# Designing a nanobody against a single-stranded DNA-binding protein

Target, a single-stranded DNA-binding protein from Hyphomicrobiales: MFHASVYGRIGQDPVQRTSAAGNTWATASIACDIASEGGPPLWLSIVAFGKIAELLLRHDKGDLLSISGKLQVNRWRDRDGNQREQLQIIADTVISARTVRPAGGRKRQQPREEQQLNLA

Starting nanobody: QVQLVESGGGLVQAGGSLRLSCAASGRTESINFVGWFRQAPGKERDIVAAIFRQSDFTYYADSVKGRFTISRDNAKNTVYLQMNSLKPEDTAVYYCNATFRENSPFSHYESWGQGTQVTVSS

A model of the two together, with the target as the first chain:
Amino acid sequence: MFHASVYGRIGQDPVQRTSAAGNTWATASIACDIASEGGPPLWLSIVAFGKIAELLLRHDKGDLLSISGKLQVNRWRDRDGNQREQLQIIADTVISARTVRPAGGRKRQQPREEQQLNLA
Amino acid sequence: QVQLVESGGGLVQAGGSLRLSCAASGRTESINFVGWFRQAPGKERDIVAAIFRQSDFTYYADSVKGRFTISRDNAKNTVYLQMNSLKPEDTAVYYCNATFRENSPFSHYESWGQGTQVTVSS
């Protein structure tokens, strides 16, 4: 088994693929900074099932998290005939501020902005 | 692109067994994973088990762990669900689902079978 742990930012809101609540599955993408080159991030696909999917679905685009799970390389030929390759983690662990806080922990209300520098 | 046909459903007494089959045809090499889902009357469709085409990873919902086994035969493009120690709570329409890899990391594509009824009587 090739098991990996990565740390990065979610590229878009995680997507729930079936019914609400309970036994579900979810997908997301994570951008990992491989800063040694200064180039674009390494993108990985995330698939999660059941309770791990529920944890993943608590996150939003841009959230930092660690994902651990089975790493696999998916290879296929797309509809245009091009060879494609995708790094994919089947998650068994999701760790972030949203998953390690005690039950009932919530963000303190902040002043309107300690520094009103909008990235707009 | 991919067609899925379920078979093997039926009526069985509690404690009995059934084996479901999901035969895939078409562009099957693009399948990422195949899942079994079920929908009981008045409930939403829930995942039961999943198996990846290019790895041995399997997933089981807590309610079926130890009783159900998912397997595949890639040469036949078929995924199986062996259901043992069946309970009345397992009564549902069972659907096969295939998920696909796409050109965009944000795109998701899936195909569903028509479903097969499983009824477990007490």

The site lies mostly on the target's strands, which offer nonpolar Trp25, Phe49 and Ile90, polar Gln72, Asn74 and Gln88, and a charge-rich stretch from Arg75 to Asp80. The nanobody meets it with its framework and all three CDR loops.

All structures and binding outcomes here come from a prediction model, not from experiment. Numbering is sequential along each chain, with no antibody scheme. Each round changes the running best, initially the starting nanobody, and is compared with it.

## Round 1: tyrosine in place of Glu102, aspartate in place of Asn103, valine in place of Phe106

Predicted affinity decreases. In CDR3, Tyr102 gives up glutamate's salt bridge to target Arg79, and Asp103 no longer rests against target Asp78. Val106 still touches target Gln12. Trading a charge pair for glancing contacts may explain the decline.

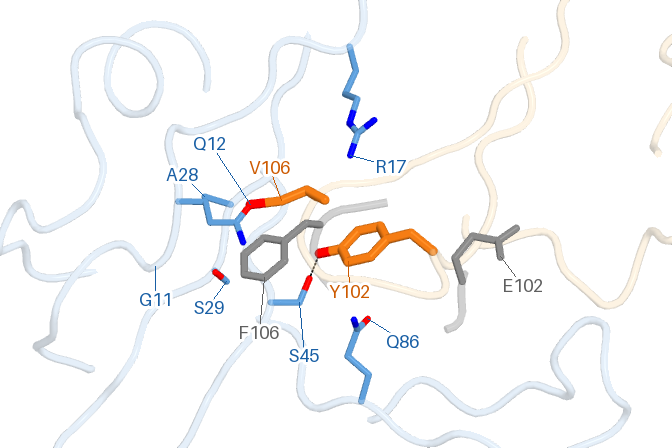
Binder Val106 and Tyr102 near target Gln12, Arg17 and Gln86, with old side chains gray, new ones orange and target residues blue. In every panel, a dashed line is a polar contact in that particular model; some don't hold up in repeat predictions, and the text doesn't count them.

## Round 2: isoleucine in place of Phe52, valine in place of Ser55, glutamine in place of Arg101

The result is a decrease in predicted affinity. In CDR2, Ile52 still meets target Phe49 and Ile90, but Val55 lacks the hydroxyl that bonded to target Gln72. CDR3's Gln101 gains a hydrogen bond to target Asn74, apparently too little to compensate.

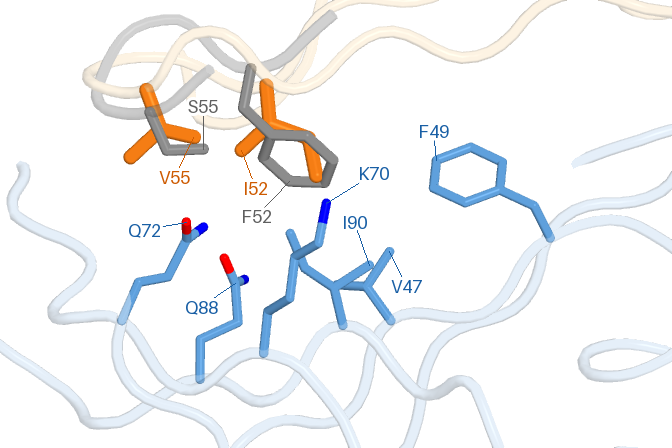
Binder Ile52 and Val55 with target Phe49, Gln72 and Ile90.

## Round 3: histidine in place of Asn32, serine in place of Tyr59, tryptophan in place of Tyr109

Predicted affinity decreases sharply, and the model cannot place the nanobody reliably. Previously, CDR1's Asn32 hydrogen-bonded to target Gln88, CDR2's Tyr59 lay against target Phe49 and Gly50, and CDR3's Tyr109 had no consistent contact. The damage cannot be traced to one change.

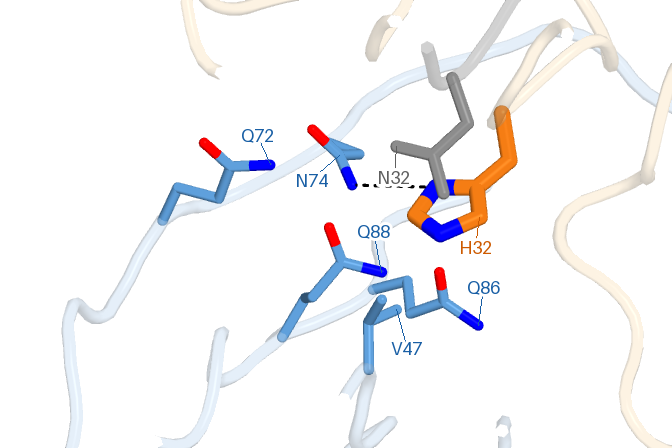
Histidine in place of binder Asn32, with target Asn74 and Gln88.

## Round 4: asparagine in place of Arg101, aspartate in place of Asn103, glutamate in place of Ser107

Predicted affinity increases greatly, and all three CDR3 changes enter the running best. Asn101 keeps arginine's contact with target Trp76 and adds a hydrogen bond to target Asn74. Asp103 bonds through its backbone to target Arg84, though it sits near the like charge of target Asp78. Position 107 still makes no lasting contact.

Elsewhere, binder Glu29 pairs with target Arg77, and binder Arg27 and Arg53 gain bonds to the target backbone. A more negative CDR3 may suit this arginine-rich region, although Asp103 also appeared in round 1's decline.

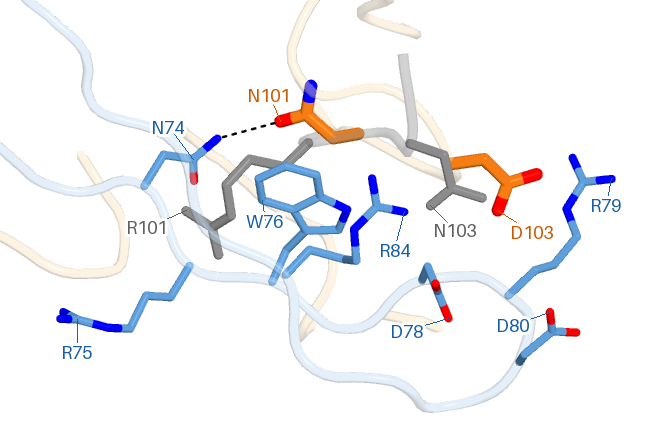
Binder Asn101 and Asp103 with target Asn74, Trp76, Asp78 and Arg84.

## Round 5: tyrosine in place of Phe52, tyrosine in place of Phe57, aspartate in place of Ser104

Here predicted affinity decreases. In CDR2, Tyr57 preserves its contacts, but Tyr52 leaves target Val47, Phe49 and Ile90 for Gln72, perhaps because its hydroxyl prefers polar company. CDR3's Asp104 loses a faint contact with target Trp76, and several bonds to the target backbone disappear.

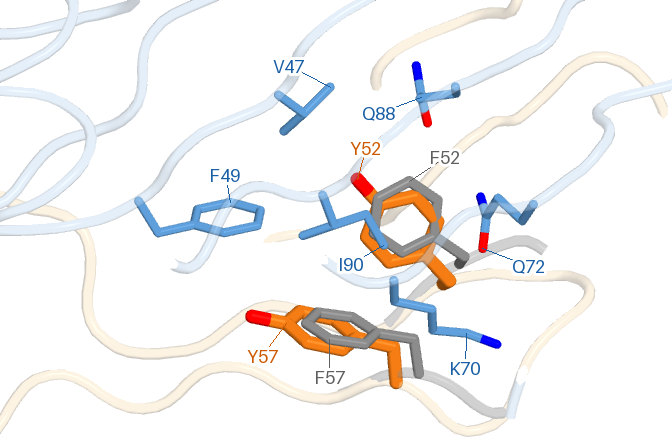
Binder Tyr52 and Tyr57 with target Phe49, Gln72 and Ile90.

## Round 6: lysine in place of Arg27, leucine in place of Phe33, tyrosine in place of Phe52

A large decrease in predicted affinity follows. In CDR1, Lys27 loses arginine's bonds to the backbone of target Arg77 and Asp78, and the smaller Leu33 no longer reaches target Val47. Tyr52 bonds to target Gln88 but leaves Val47 and Phe49. Thinner nonpolar packing may outweigh the new bond.

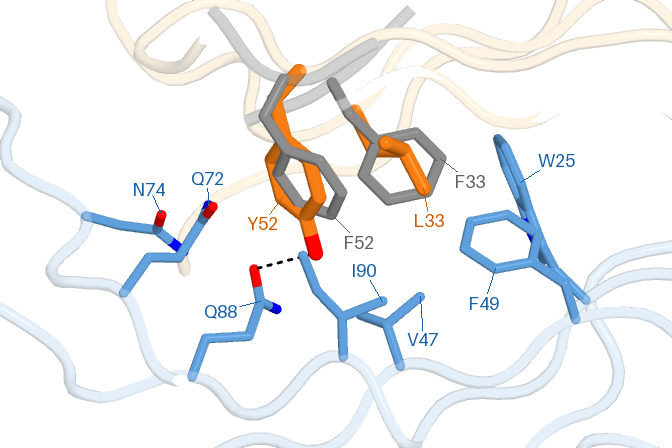
Binder Tyr52 and Leu33 with target Trp25, Val47, Phe49 and Gln88.

## Round 7: threonine in place of Ser30, histidine in place of Phe52, threonine in place of Tyr59

Predicted affinity decreases steeply. CDR1's Thr30 only grazes the target, as serine did, and Thr59 still touches target Phe49. His52 abandons the nonpolar patch to hydrogen-bond with target Asn74 and Gln88. Again, polar bonds seem a poor substitute for phenylalanine's packing.

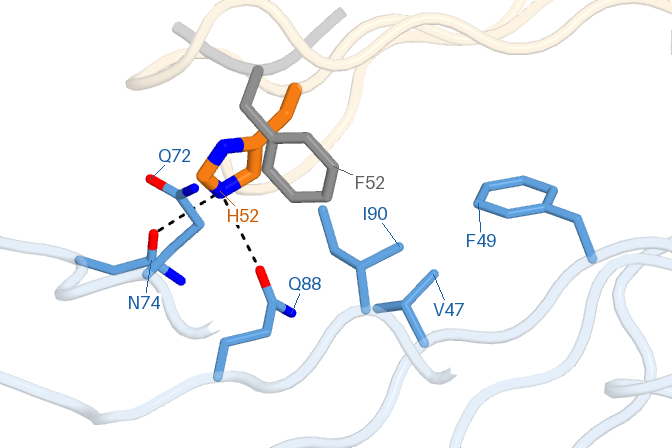
Histidine in place of binder Phe52, with target Phe49, Asn74 and Gln88.

## Round 8: isoleucine in place of Phe52, asparagine in place of Ser55, valine in place of Phe106

The decrease in predicted affinity is large. Asn55 retains the bond to target Gln72, but Ile52 only skims the surface. Val106 loses the contacts that phenylalanine makes in the running best with target Ser29, Trp43, Ser45 and Gln86. These branched side chains probably cover too little of the surface.

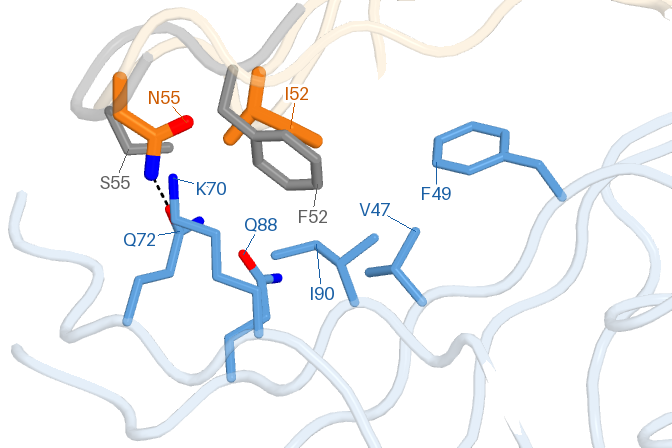
Binder Ile52 and Asn55 with target Phe49, Gln72 and Ile90.

## Round 9: glutamine in place of Ser55, arginine in place of Thr99, glycine in place of Asn101

Predicted affinity decreases markedly, with no trustworthy binding arrangement emerging. Glycine has no side chain to bond with target Asn74. Arginine might crowd target Trp25, where CDR3's Thr99 rested, and glutamine may be too long for serine's bond to target Gln72.

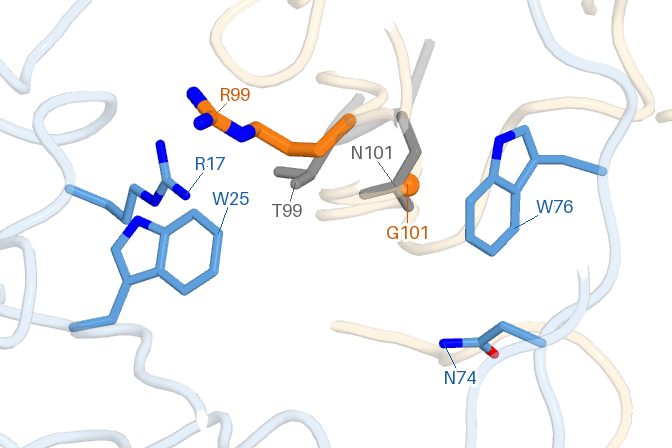
Binder positions 99 and 101, changed to arginine and glycine, with target Trp25, Asn74 and Trp76.

## Round 10: tyrosine in place of Arg27, methionine in place of Ser104, aspartate in place of His108

This combination decreases predicted affinity. Tyr27 bonds to the backbone of target Arg77 but no longer Asp78, while Met104 stays peripheral. In CDR3, Asp108 loses histidine's packing on target Thr27 and its backbone bond to target Arg17, a plausible cost of removing the ring.

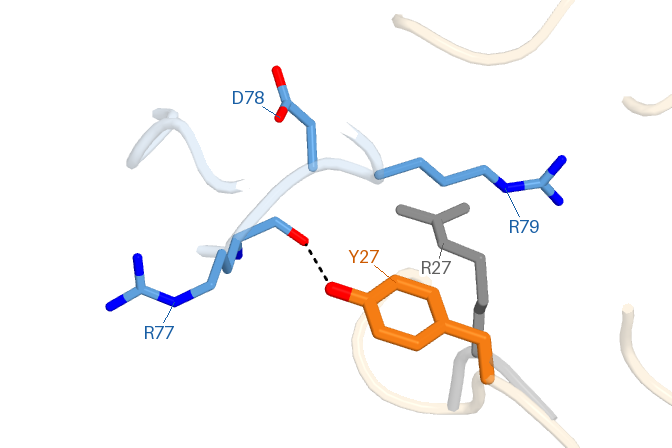
Tyrosine in place of binder Arg27, with target Arg77, Asp78 and Arg79.

## Round 11: lysine in place of Arg27, phenylalanine in place of Asp103, glutamine in place of Glu110

Predicted affinity is essentially unchanged, and the running best stands. Lys27 again drops its bonds to the target backbone. Phe103 exchanges the bond to target Arg84 and a like-charge approach for packing along target Asp78 to Asp80. CDR3's Gln110 stays on target Trp25 and adds a bond to the Arg17 backbone. Gains and losses may cancel, and lysine alone seems unlikely to explain round 6.

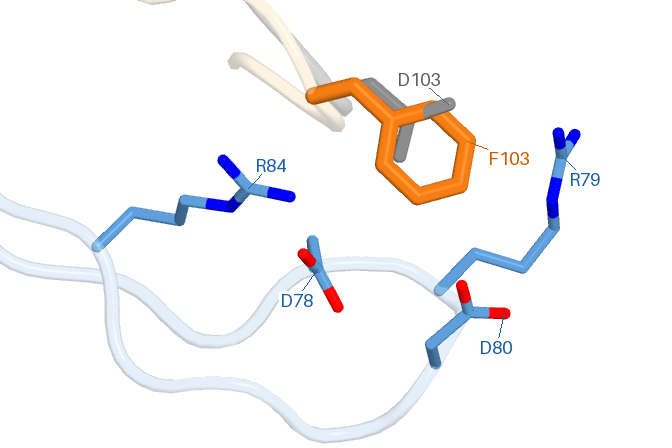
Phenylalanine in place of binder Asp103, with target Asp78, Arg79, Asp80 and Arg84.

## Round 12: aspartate in place of Glu29, alanine in place of Thr99, tyrosine in place of His108

Predicted affinity increases, making this the running best. CDR1's Asp29 keeps the salt bridge to target Arg77 and adds a bond between their backbones. Ala99 still touches target Trp25.

Tyr108 retains histidine's contacts, adds packing on target Trp25, and hydrogen-bonds to target Ser45 and Gln88. Its longer, hydroxyl-tipped ring appears to suit this mixed surface, though the three changes share the credit.

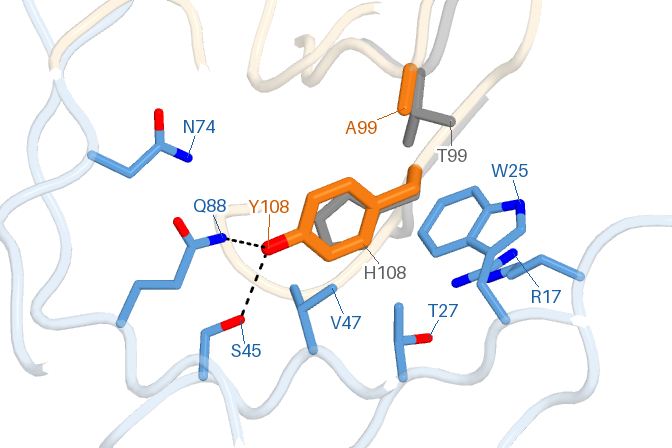
Binder Tyr108 and Ala99 with target Trp25, Thr27, Ser45 and Gln88.

## Round 13: tyrosine in place of Phe33, valine in place of Asn101, asparagine in place of Glu110

Predicted affinity decreases substantially. Tyr33 keeps its packing and gains a bond to target Trp25. However, nonpolar Val101 cannot bond to target Asn74, and the shorter Asn110 loses glutamate's bonds to target Thr18 and Trp25. Those CDR3 losses are plausible causes.

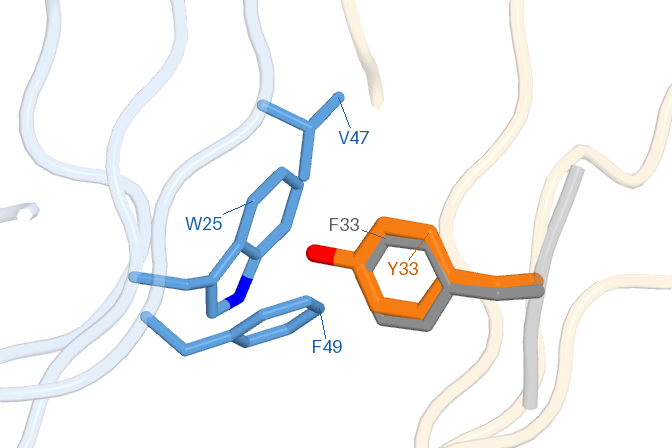
Tyrosine in place of binder Phe33, with target Trp25, Val47 and Phe49.

## Round 14: tyrosine in place of Phe33, glutamate in place of Asp103, threonine in place of Tyr108

The outcome is a steep decrease in predicted affinity. Tyr33 shifts from target Phe49 to Val47, and Glu103 pairs with target Arg84 instead of Arg79. Thr108 touches only target Arg17, probably being too short for tyrosine's other contacts. Tyr33, common to this round and the previous one, may also contribute.

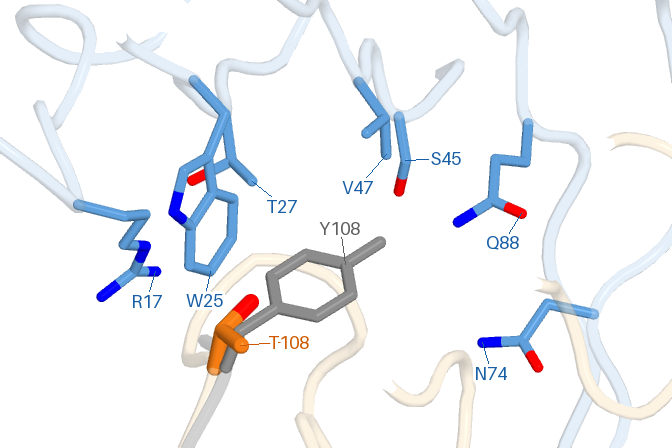
Threonine in place of binder Tyr108, with target Arg17, Trp25, Ser45 and Gln88.

## Round 15: tyrosine in place of Phe52, valine in place of Gln54, methionine in place of Ser104

Predicted affinity decreases. This time Tyr52 stays on target Phe49 and Ile90, so its contacts do not explain the result. CDR2's Val54 loses glutamine's packing and hydrogen bond at target Arg75, a likelier cause. Met104 finds no stable partner.

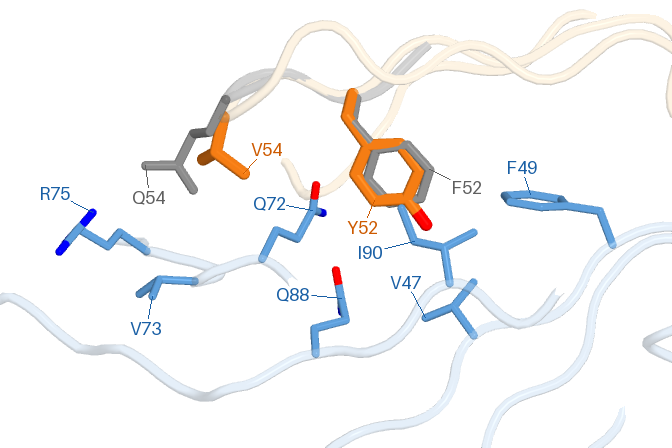
Binder Tyr52 and Val54 with target Phe49, Arg75 and Ile90.

## What the predictions favor

The overall best is the round 12 design, which also carries the round 4 changes. Its interface is confidently modelled, and its predicted affinity is far above that of the starting nanobody.

Final nanobody: QVQLVESGGGLVQAGGSLRLSCAASGRTDSINFVGWFRQAPGKERDIVAAIFRQSDFTYYADSVKGRFTISRDNAKNTVYLQMNSLKPEDTAVYYCNAAFNEDSPFEYYESWGQGTQVTVSS

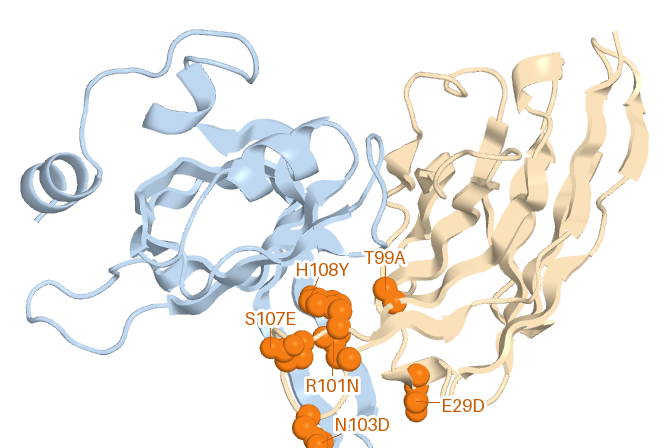
The final complex, with the target pale blue, the binder pale orange and side chains that differ from the start as orange spheres.

Because changes came in groups, preferences at single positions are inferences. The predictions favor aromatic cover for target Trp25, Phe49 and Ile90, supplied by binder Phe33, Phe37, Phe52, Phe57 and Tyr59. Every design replacing Phe33 or Phe52 fared worse. In CDR3, they favor a large ring at 106, tyrosine at 108 to reach target Ser45 and Gln88, and a small residue at 99.

Around this packing, they favor well-placed polar groups: binder Asn32 and Asn101 for target Asn74, Gln54 for the target's Arg75 backbone, Ser55 for target Gln72, Asp29 for target Arg77, and Glu110 for target Thr18 and Trp25. Binder positions 27 and 103 appear more tolerant. The changes to avoid are those that shrink interface rings, trade nonpolar packing for hydrogen bonds, or put valine where a polar side chain already has a partner.